# Designing a minibinder against a TIGR03067 domain-containing protein

The target was a TIGR03067 domain-containing protein from *Stenotrophomonas*.

Target sequence: MRGALCTDSILIADNTTTGRLMQARIDEELRKFQGTWVQIRCEADGVENPPDEFGDRPLTTFSGNTYVVALPDGKVVLEGHFTIDPSREPSAVDWTDTCGTDRNRTFPAIYAFNGDQLMFVAADEGRERPKVFRSGRGETLRVHRRISPADADR

Starting binder: VELDDEKLVKKFKKLLERYQEAYYANNGSITEEDFVKFFRKRYKYFLRYLDPPKLKKLIKEFLKSQ

A model of the two together, with the target as the first chain:
Amino acid sequence: MRGALCTDSILIADNTTTGRLMQARIDEELRKFQGTWVQIRCEADGVENPPDEFGDRPLTTFSGNTYVVALPDGKVVLEGHFTIDPSREPSAVDWTDTCGTDRNRTFPAIYAFNGDQLMFVAADEGRERPKVFRSGRGETLRVHRRISPADADR
Amino acid sequence: VELDDEKLVKKFKKLLERYQEAYYANNGSITEEDFVKFFRKRYKYFLRYLDPPKLKKLIKEFLKSQ
């Protein structure tokens, strides 16, 4: 009898099934991110800053596990990739910038969807993941609203 | 269309005044370093208008004028 192999086979089958269910959950959640979003609110260190203060509101486009932030005239100002864990409460996301002043830095964050809005709270690199949807010292809250391709062209 | 530097600087100074008051109310006293970090987070998406050295200079000048 394959005692160790039987045990390993059972564990592998259970882990494979759990892994497939978790990946399916992640894939389903990732579909909610896809598309283009306009930033409608920003708050850092507990201080709110309207994103239209300078006349331009950034557009964030998610494609798979990547993000691109651009201004309405098409100028790309940030790129990166992200991973999510929707099994956490609040749901977790890690942002990793691949360009800009924060290149190669990873920011632990939480996220939530509410209708056509997506909200993040990210901590500065090396800080503990945020636990609530407000920004304290070393944390940044951003709220986005999903937009259609027609509105993005306007 | 490029923004007028003078107009942009005036807008940033007004923004600095508002944020100094709000930051103080929520976090206590503010240092130059804290203010620069705060603006870096907000400016992450708007760096095409101000580069980091120019932003830091404007913040230093603002804080000295207090």

Every structure and outcome below reflects a prediction model's view of the interface, not a laboratory measurement.

## Helix 3 and the end of helix 2

The first mutant, K11→V + F12→L + R48→Y, had a favorable predicted effect on binding. In binder helix 3, R48 had formed a salt bridge with target D73; Y48 instead lay against target K75, V77 and G100 and hydrogen-bonded to the G100 backbone. In helix 1, V11 kept the contact with target F54 and added E53, while L12 made no lasting contact. Better packing may have outweighed the lost ion pair. This mutant became the baseline, the best design so far, on which the next was built.

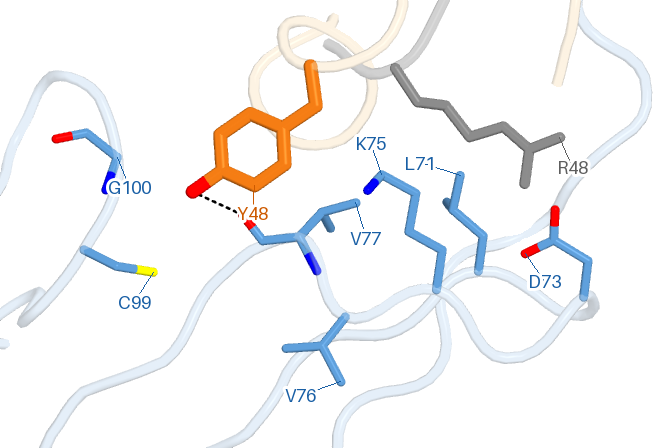
Binder R48→Y near target D73, K75, V77 and G100, with the old side chain gray, the new one orange and target residues blue. Each close-up shows one of several predicted models, with close polar atoms joined by dashes; some don't hold up in repeat predictions, and the text doesn't count them.

Relative to the baseline, Y19→F + Y23→V + Y45→E greatly weakened the predicted association. No reliable bound structure emerged. Binder Y19 had only grazed the target and Y23 had bonded to the backbone of target D45, while Y45 had nestled among target P58, V69, L78 and R142. Putting a carboxylate in that largely nonpolar site was plausibly costly, although it was not tested alone.

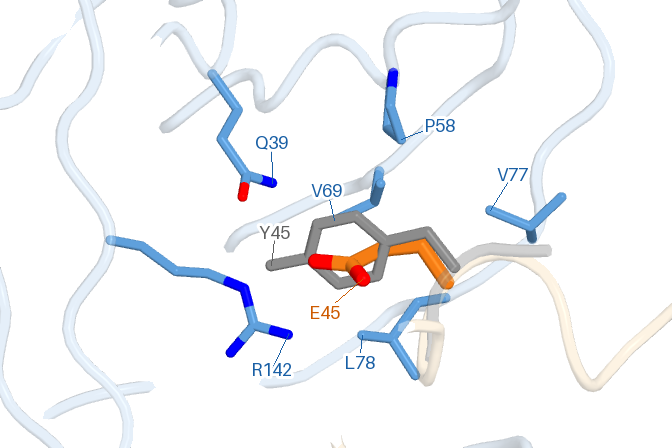
Binder Y45→E among target P58, V69, L78 and R142.

The prediction for L8→I + R42→Q was an improvement. Binder position 8 only brushed target F54 with either side chain. At the end of helix 2, R42 had rested on target C42 and N49, whereas Q42 hydrogen-bonded to N49 and the backbones of A44 and V47. An amide can both donate and accept hydrogen bonds, which may suit this stretch of exposed backbone. Binder R18 also engaged target N49 and E53. Both replacements were carried forward.

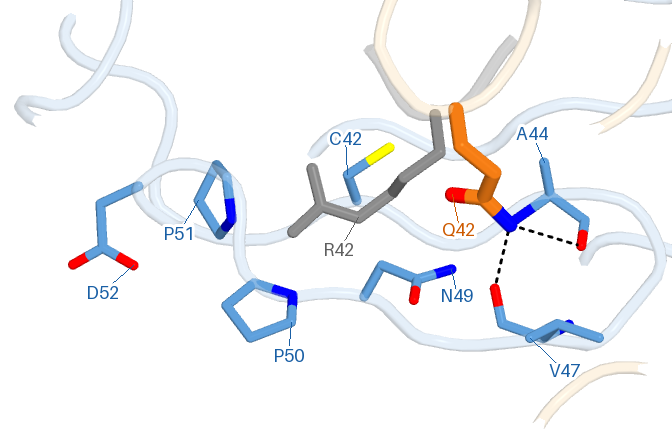
Binder R42→Q beside target C42, A44, V47 and N49.

In the model, K14→S + Y19→F + Y48→N appeared to leave the binder worse at binding. Binder S14 gained a hydrogen bond to target E53, and F19 stayed marginal. Binder N48 bonded to the backbone of target V77, where the tyrosine had packed. New hydrogen bonds must compete with water, so they may not have repaid the loss of the ring. The baseline stood.

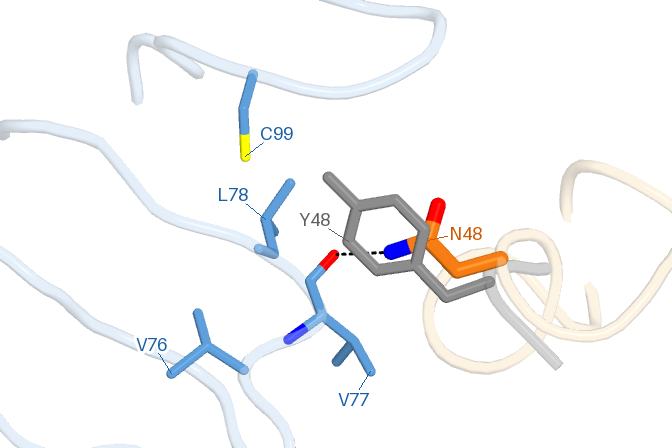
Binder Y48→N next to target V76, V77 and L78.

K41→N + Q42→R + Y45→W + F46→I was computed to be probably a much worse binder. It could not be placed on the target with confidence. The replacements removed the charge that had paired binder K41 with target D45 and D124, undid the glutamine at 42, and reshaped both rings that had touched target P58. Any of these could have contributed.

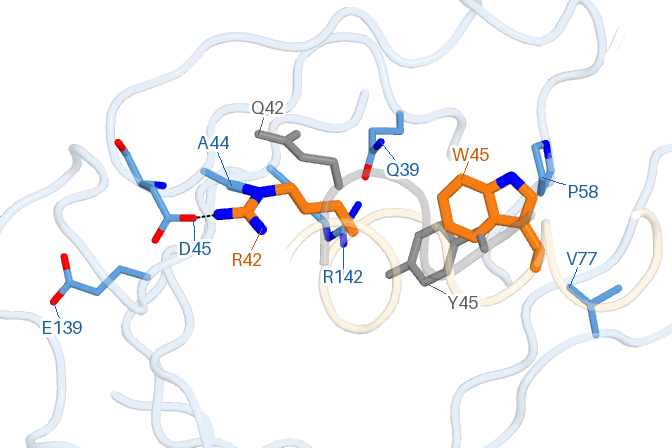
Binder Q42→R + Y45→W with target A44, D45, P58 and R142.

## Around the target's F54 loop and P58

What Y19→T + F46→R did to predicted binding was reduce it. Binder T19 made closer contact with target V47. Binder F46 had lain against target F54, P58 and L71; arginine kept F54 and L71 and bonded to the D56 backbone, but lost P58. A charged group may be a poor match for these nonpolar neighbors, and the mutant was set aside.

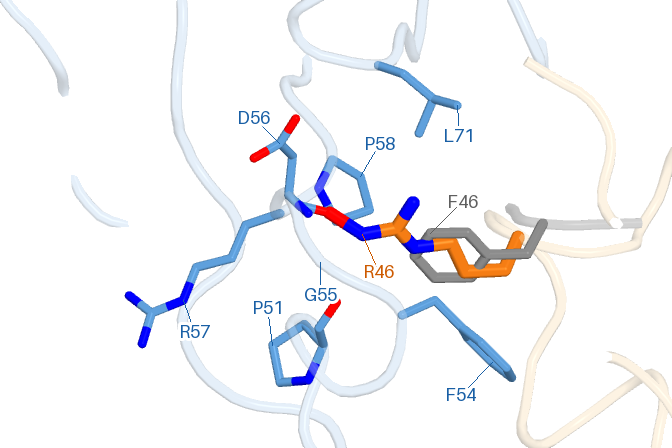
Binder F46→R among target F54, D56, P58 and L71.

The modelled effect of L15→P + Y43→Q was strongly unfavorable. The complex was too uncertain to read new contacts from. Binder L15 had scarcely reached target N49, but proline lacks a backbone NH and could have disrupted helix 1. Glutamine, meanwhile, removed the ring with which binder Y43 had packed against target E53 and F54.

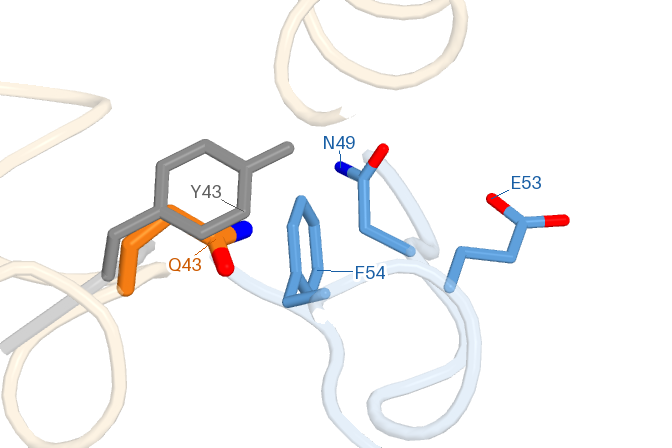
Binder Y43→Q beside target N49, E53 and F54.

Compared with the baseline, K44→R + Y45→W sharply weakened the computed association. Binder K44 had touched target L78 and paired with both D97 and D102; arginine kept only D97. Binder W45 met the same target neighbors as the tyrosine but lost its hydrogen bond to target R142. Some helix 2 contacts also disappeared, suggesting that the bulkier pair shifted the fit.

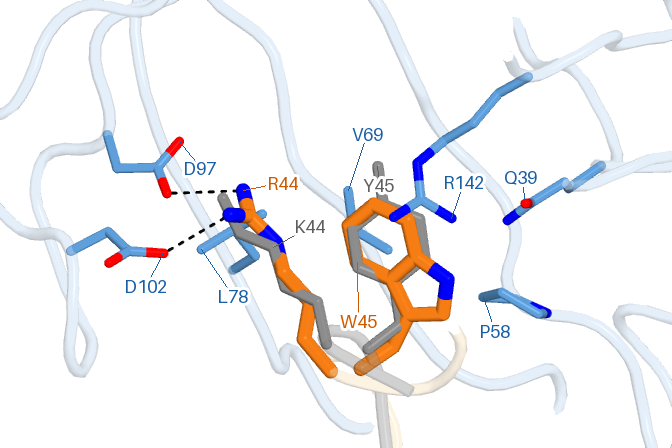
Binder K44→R + Y45→W with target P58, L78, D97, D102 and R142.

L15→F + A22→L + Y23→H + Y45→W amounted to a large predicted setback. The model settled on no dependable arrangement. Binder L15 and A22, which had lightly touched target N49 and V47 respectively, were both enlarged, and Y23 had been bonded to the backbone of target D45. Tryptophan at binder position 45 again accompanied a steep decline, which suggested a poor fit without isolating it.

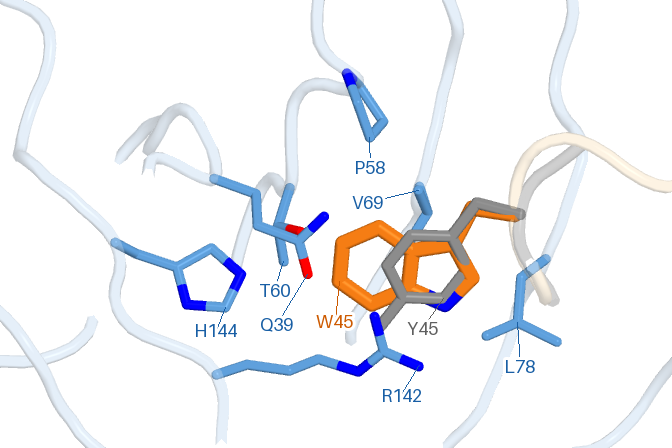
Binder Y45→W among target P58, V69, L78 and R142.

As modelled, Y45→I + F46→I seemed to leave the binder far worse at binding. No trustworthy complex was obtained. Together, the two rings had covered target F54, P58, V69, L71 and L78. Isoleucine is hydrophobic too, but shorter and branched, so a pair of them may have left too much of that surface unfilled. The baseline was unchanged.

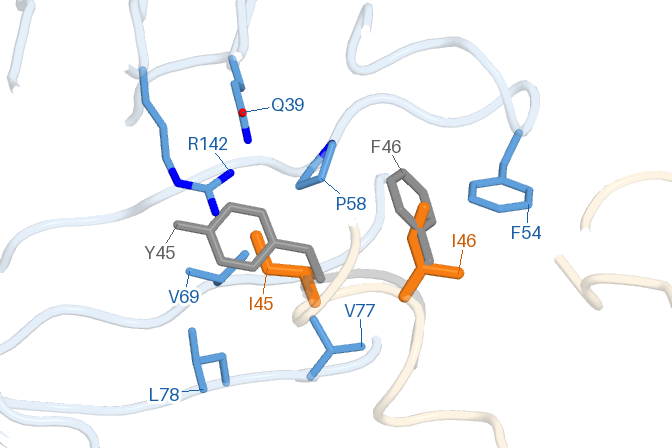
Binder Y45→I + F46→I near target F54, P58, V69 and L78.

## Helix 2 and the target's D45 region

L15→M + K41→R probably made a much better binder, according to the prediction. Binder M15, like the leucine, only grazed target N49. Binder R41 kept the lysine's salt bridges to target D45 and D124, packed against D124, G138 and E139, and hydrogen-bonded through its backbone to target R142. Arginine's broad, flat guanidinium group can pair with acids while also packing, making it the likelier contributor. Both replacements entered the baseline.

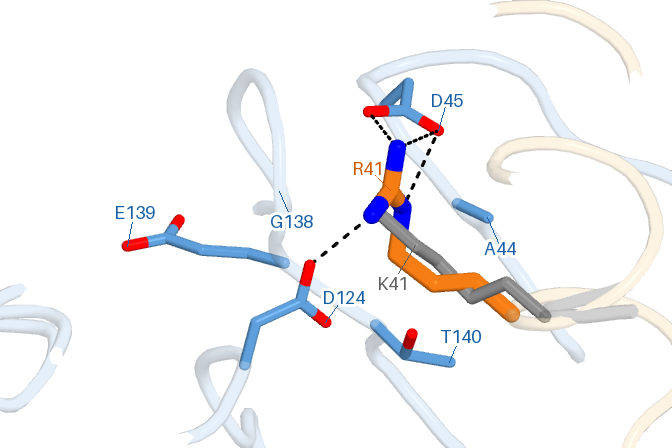
Binder K41→R with target D45, D124, G138 and E139.

Against this new baseline, L12→V + F38→H reduced predicted binding. Binder position 12 had no consistent target contact either way. Binder F38 had rested on target A44, D45 and V47; histidine added a hydrogen bond to D45 but let go of V47. Binder R41 also came near the like charge of target R127. These changes, or altered packing within the binder from the smaller V12, could have been responsible. The mutant was dropped.

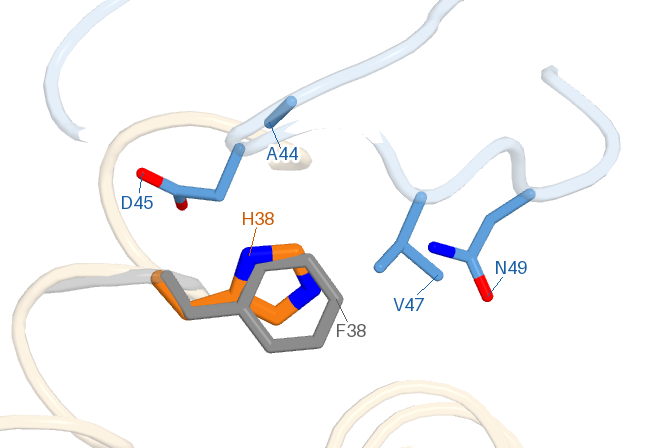
Binder F38→H beside target A44, D45 and V47.

For K14→R + Y23→V + F38→H + F46→I, the computed effect on binding was favorable. This time binder H38 kept target V47 while bonding to D45 and the A44 backbone. Binder R14 preserved the salt bridge to target E53, and V23 left the interface. Binder I46 held target F54, exchanging P58 and L71 for D56. Near the N terminus, binder E2 and K7 gained bonds to the backbones of target F54 and E53, respectively.

All four replacements were kept, and none can take sole credit. Three had appeared in mutants that fared worse, which shows why a combination's outcome cannot be assigned to each of its parts.

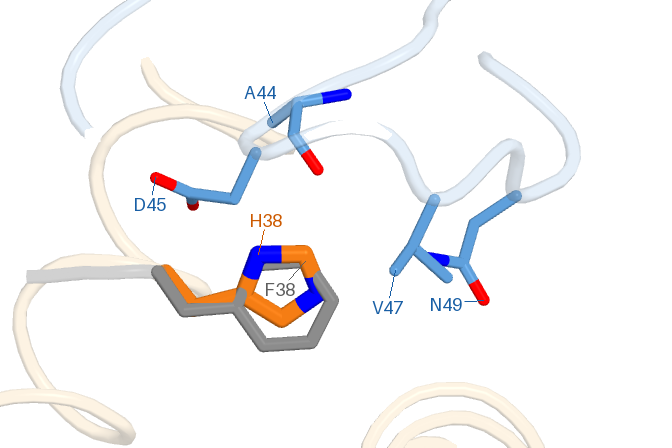
Binder F38→H with target A44, D45, V47 and N49.

## The N terminus, helix 1 and helix 3

Relative to that baseline, V1→S + K7→E weakened the modelled association. Binder V1 had touched target D56, and K7 had lain on target F54 while bonding to the E53 backbone. Neither new residue held a contact, and the backbone bond from binder E2 to target F54 vanished. This acidic target loop may have repelled the added glutamate.

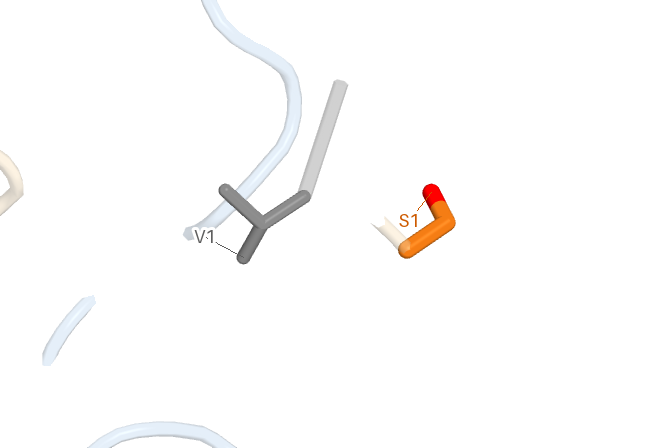
Binder V1→S, with the old binder laid onto the new pose and no target residue close enough to draw.

The computed verdict on K7→Y + Y19→F + R40→S + Y49→F was a major setback. Binder Y7 still bonded to the backbone of target E53 but no longer packed against F54, and F19 remained peripheral. Binder S40 lost the arginine's hydrogen bond to target T101. Binder F49 stayed on target L71 but had no hydroxyl to offer D73. Several small losses may have added up.

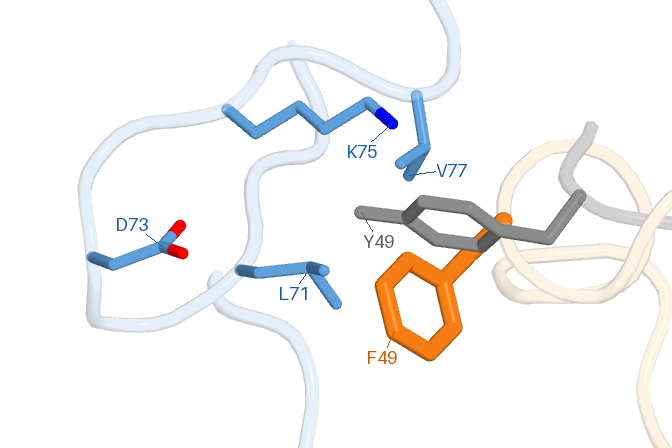
Binder Y49→F near target L71, D73, K75 and V77.

In the prediction, K7→R + V11→L + I46→M appeared to make binding much worse. Binder R7 merely skimmed the target loop, without the lysine's bond to the E53 backbone. Binder L11 kept the valine's partners, and M46 retained target F54 while trading D56 for P58. Binder E2 again lost its backbone bond. Each replacement was chemically conservative, but together they may have disturbed the fit around target F54.

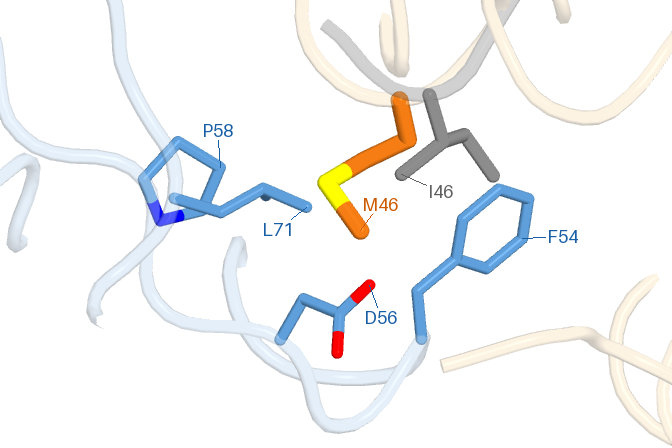
Binder I46→M among target F54, D56, P58 and L71.

K13→R + A25→K was modelled as probably a worse binder. Neither position made steady contact with the target before or after. Elsewhere, binder V1 and I46 parted from target D56, while binder R18 gained a salt bridge to target E53. The contacts at the replaced positions did not explain the outcome.

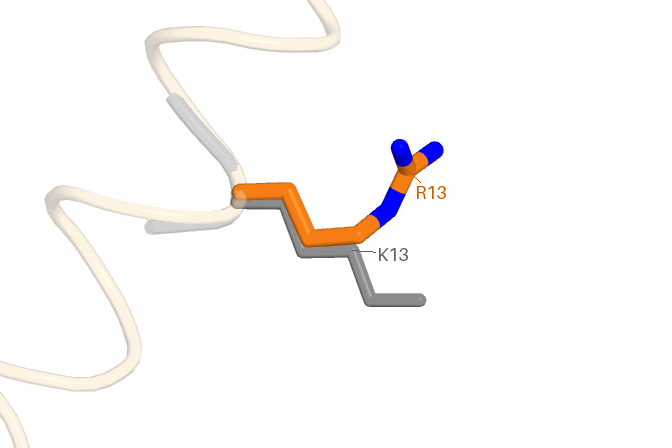
Binder K13→R, with no target residue near enough to be shown.

The effect of V1→S + A22→R + Y45→I was to reduce predicted binding. Binder S1 hardly reached target D56, while R22 gained packing against target G46 and V47. Binder I45 touched target P58 and V77 but gave up V69, L78 and R142, consistent with a side chain too short to fill the tyrosine's site. The baseline was retained.

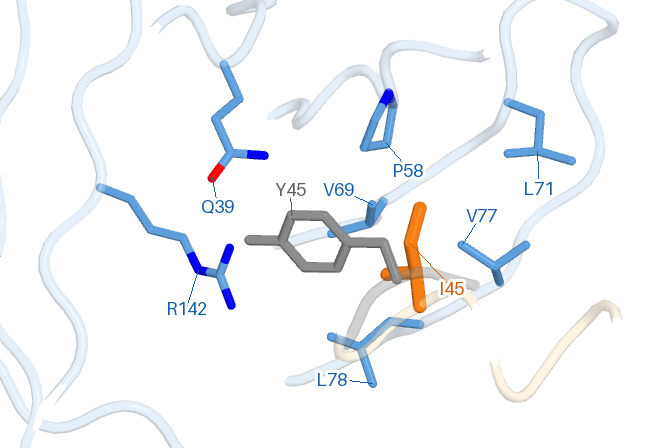
Binder Y45→I among target P58, V69, V77, L78 and R142.

## What the target wants from a binder

The best design carried L8→I + K11→V + F12→L + K14→R + L15→M + Y23→V + F38→H + K41→R + R42→Q + F46→I + R48→Y. It was predicted to bind far better than the starting binder, with a confidently modelled interface.

Best design: VELDDEKIVKVLKRMLERYQEAVYANNGSITEEDFVKHFRRQYKYILYYLDPPKLKKLIKEFLKSQ

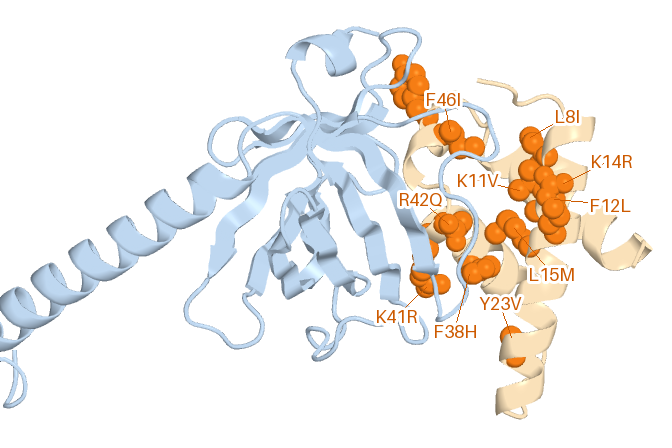
The whole final complex, with the target pale blue, the binder pale orange and side chains that differ from the start as orange spheres.

The predictions favored an interface centered on binder positions 38 to 49. Position 45 did best as tyrosine, set among target P58, V69, L78 and R142. Positive side chains met the target's acids: arginine at 41 for target D45 and D124, and lysine at 44 for D97 and D102. Glutamine at 42 supplied hydrogen bonds around target N49, and tyrosines at 43, 48 and 49 combined packing with hydrogen bonding. Depending on the accompanying replacements, position 38 accepted phenylalanine or histidine, and position 46 phenylalanine or isoleucine.

The predictions also favored a second patch around target E53 and F54, with nonpolar binder residues at 3, 8 and 11, lysine at 7, a positive charge at 14 and a backbone bond from E2.

They disfavored mutants with glutamate, tryptophan or isoleucine at binder position 45, arginine at 46, an acid at 7 or proline within helix 1. Because every mutant combined several replacements, each of these single-position preferences remains an inference.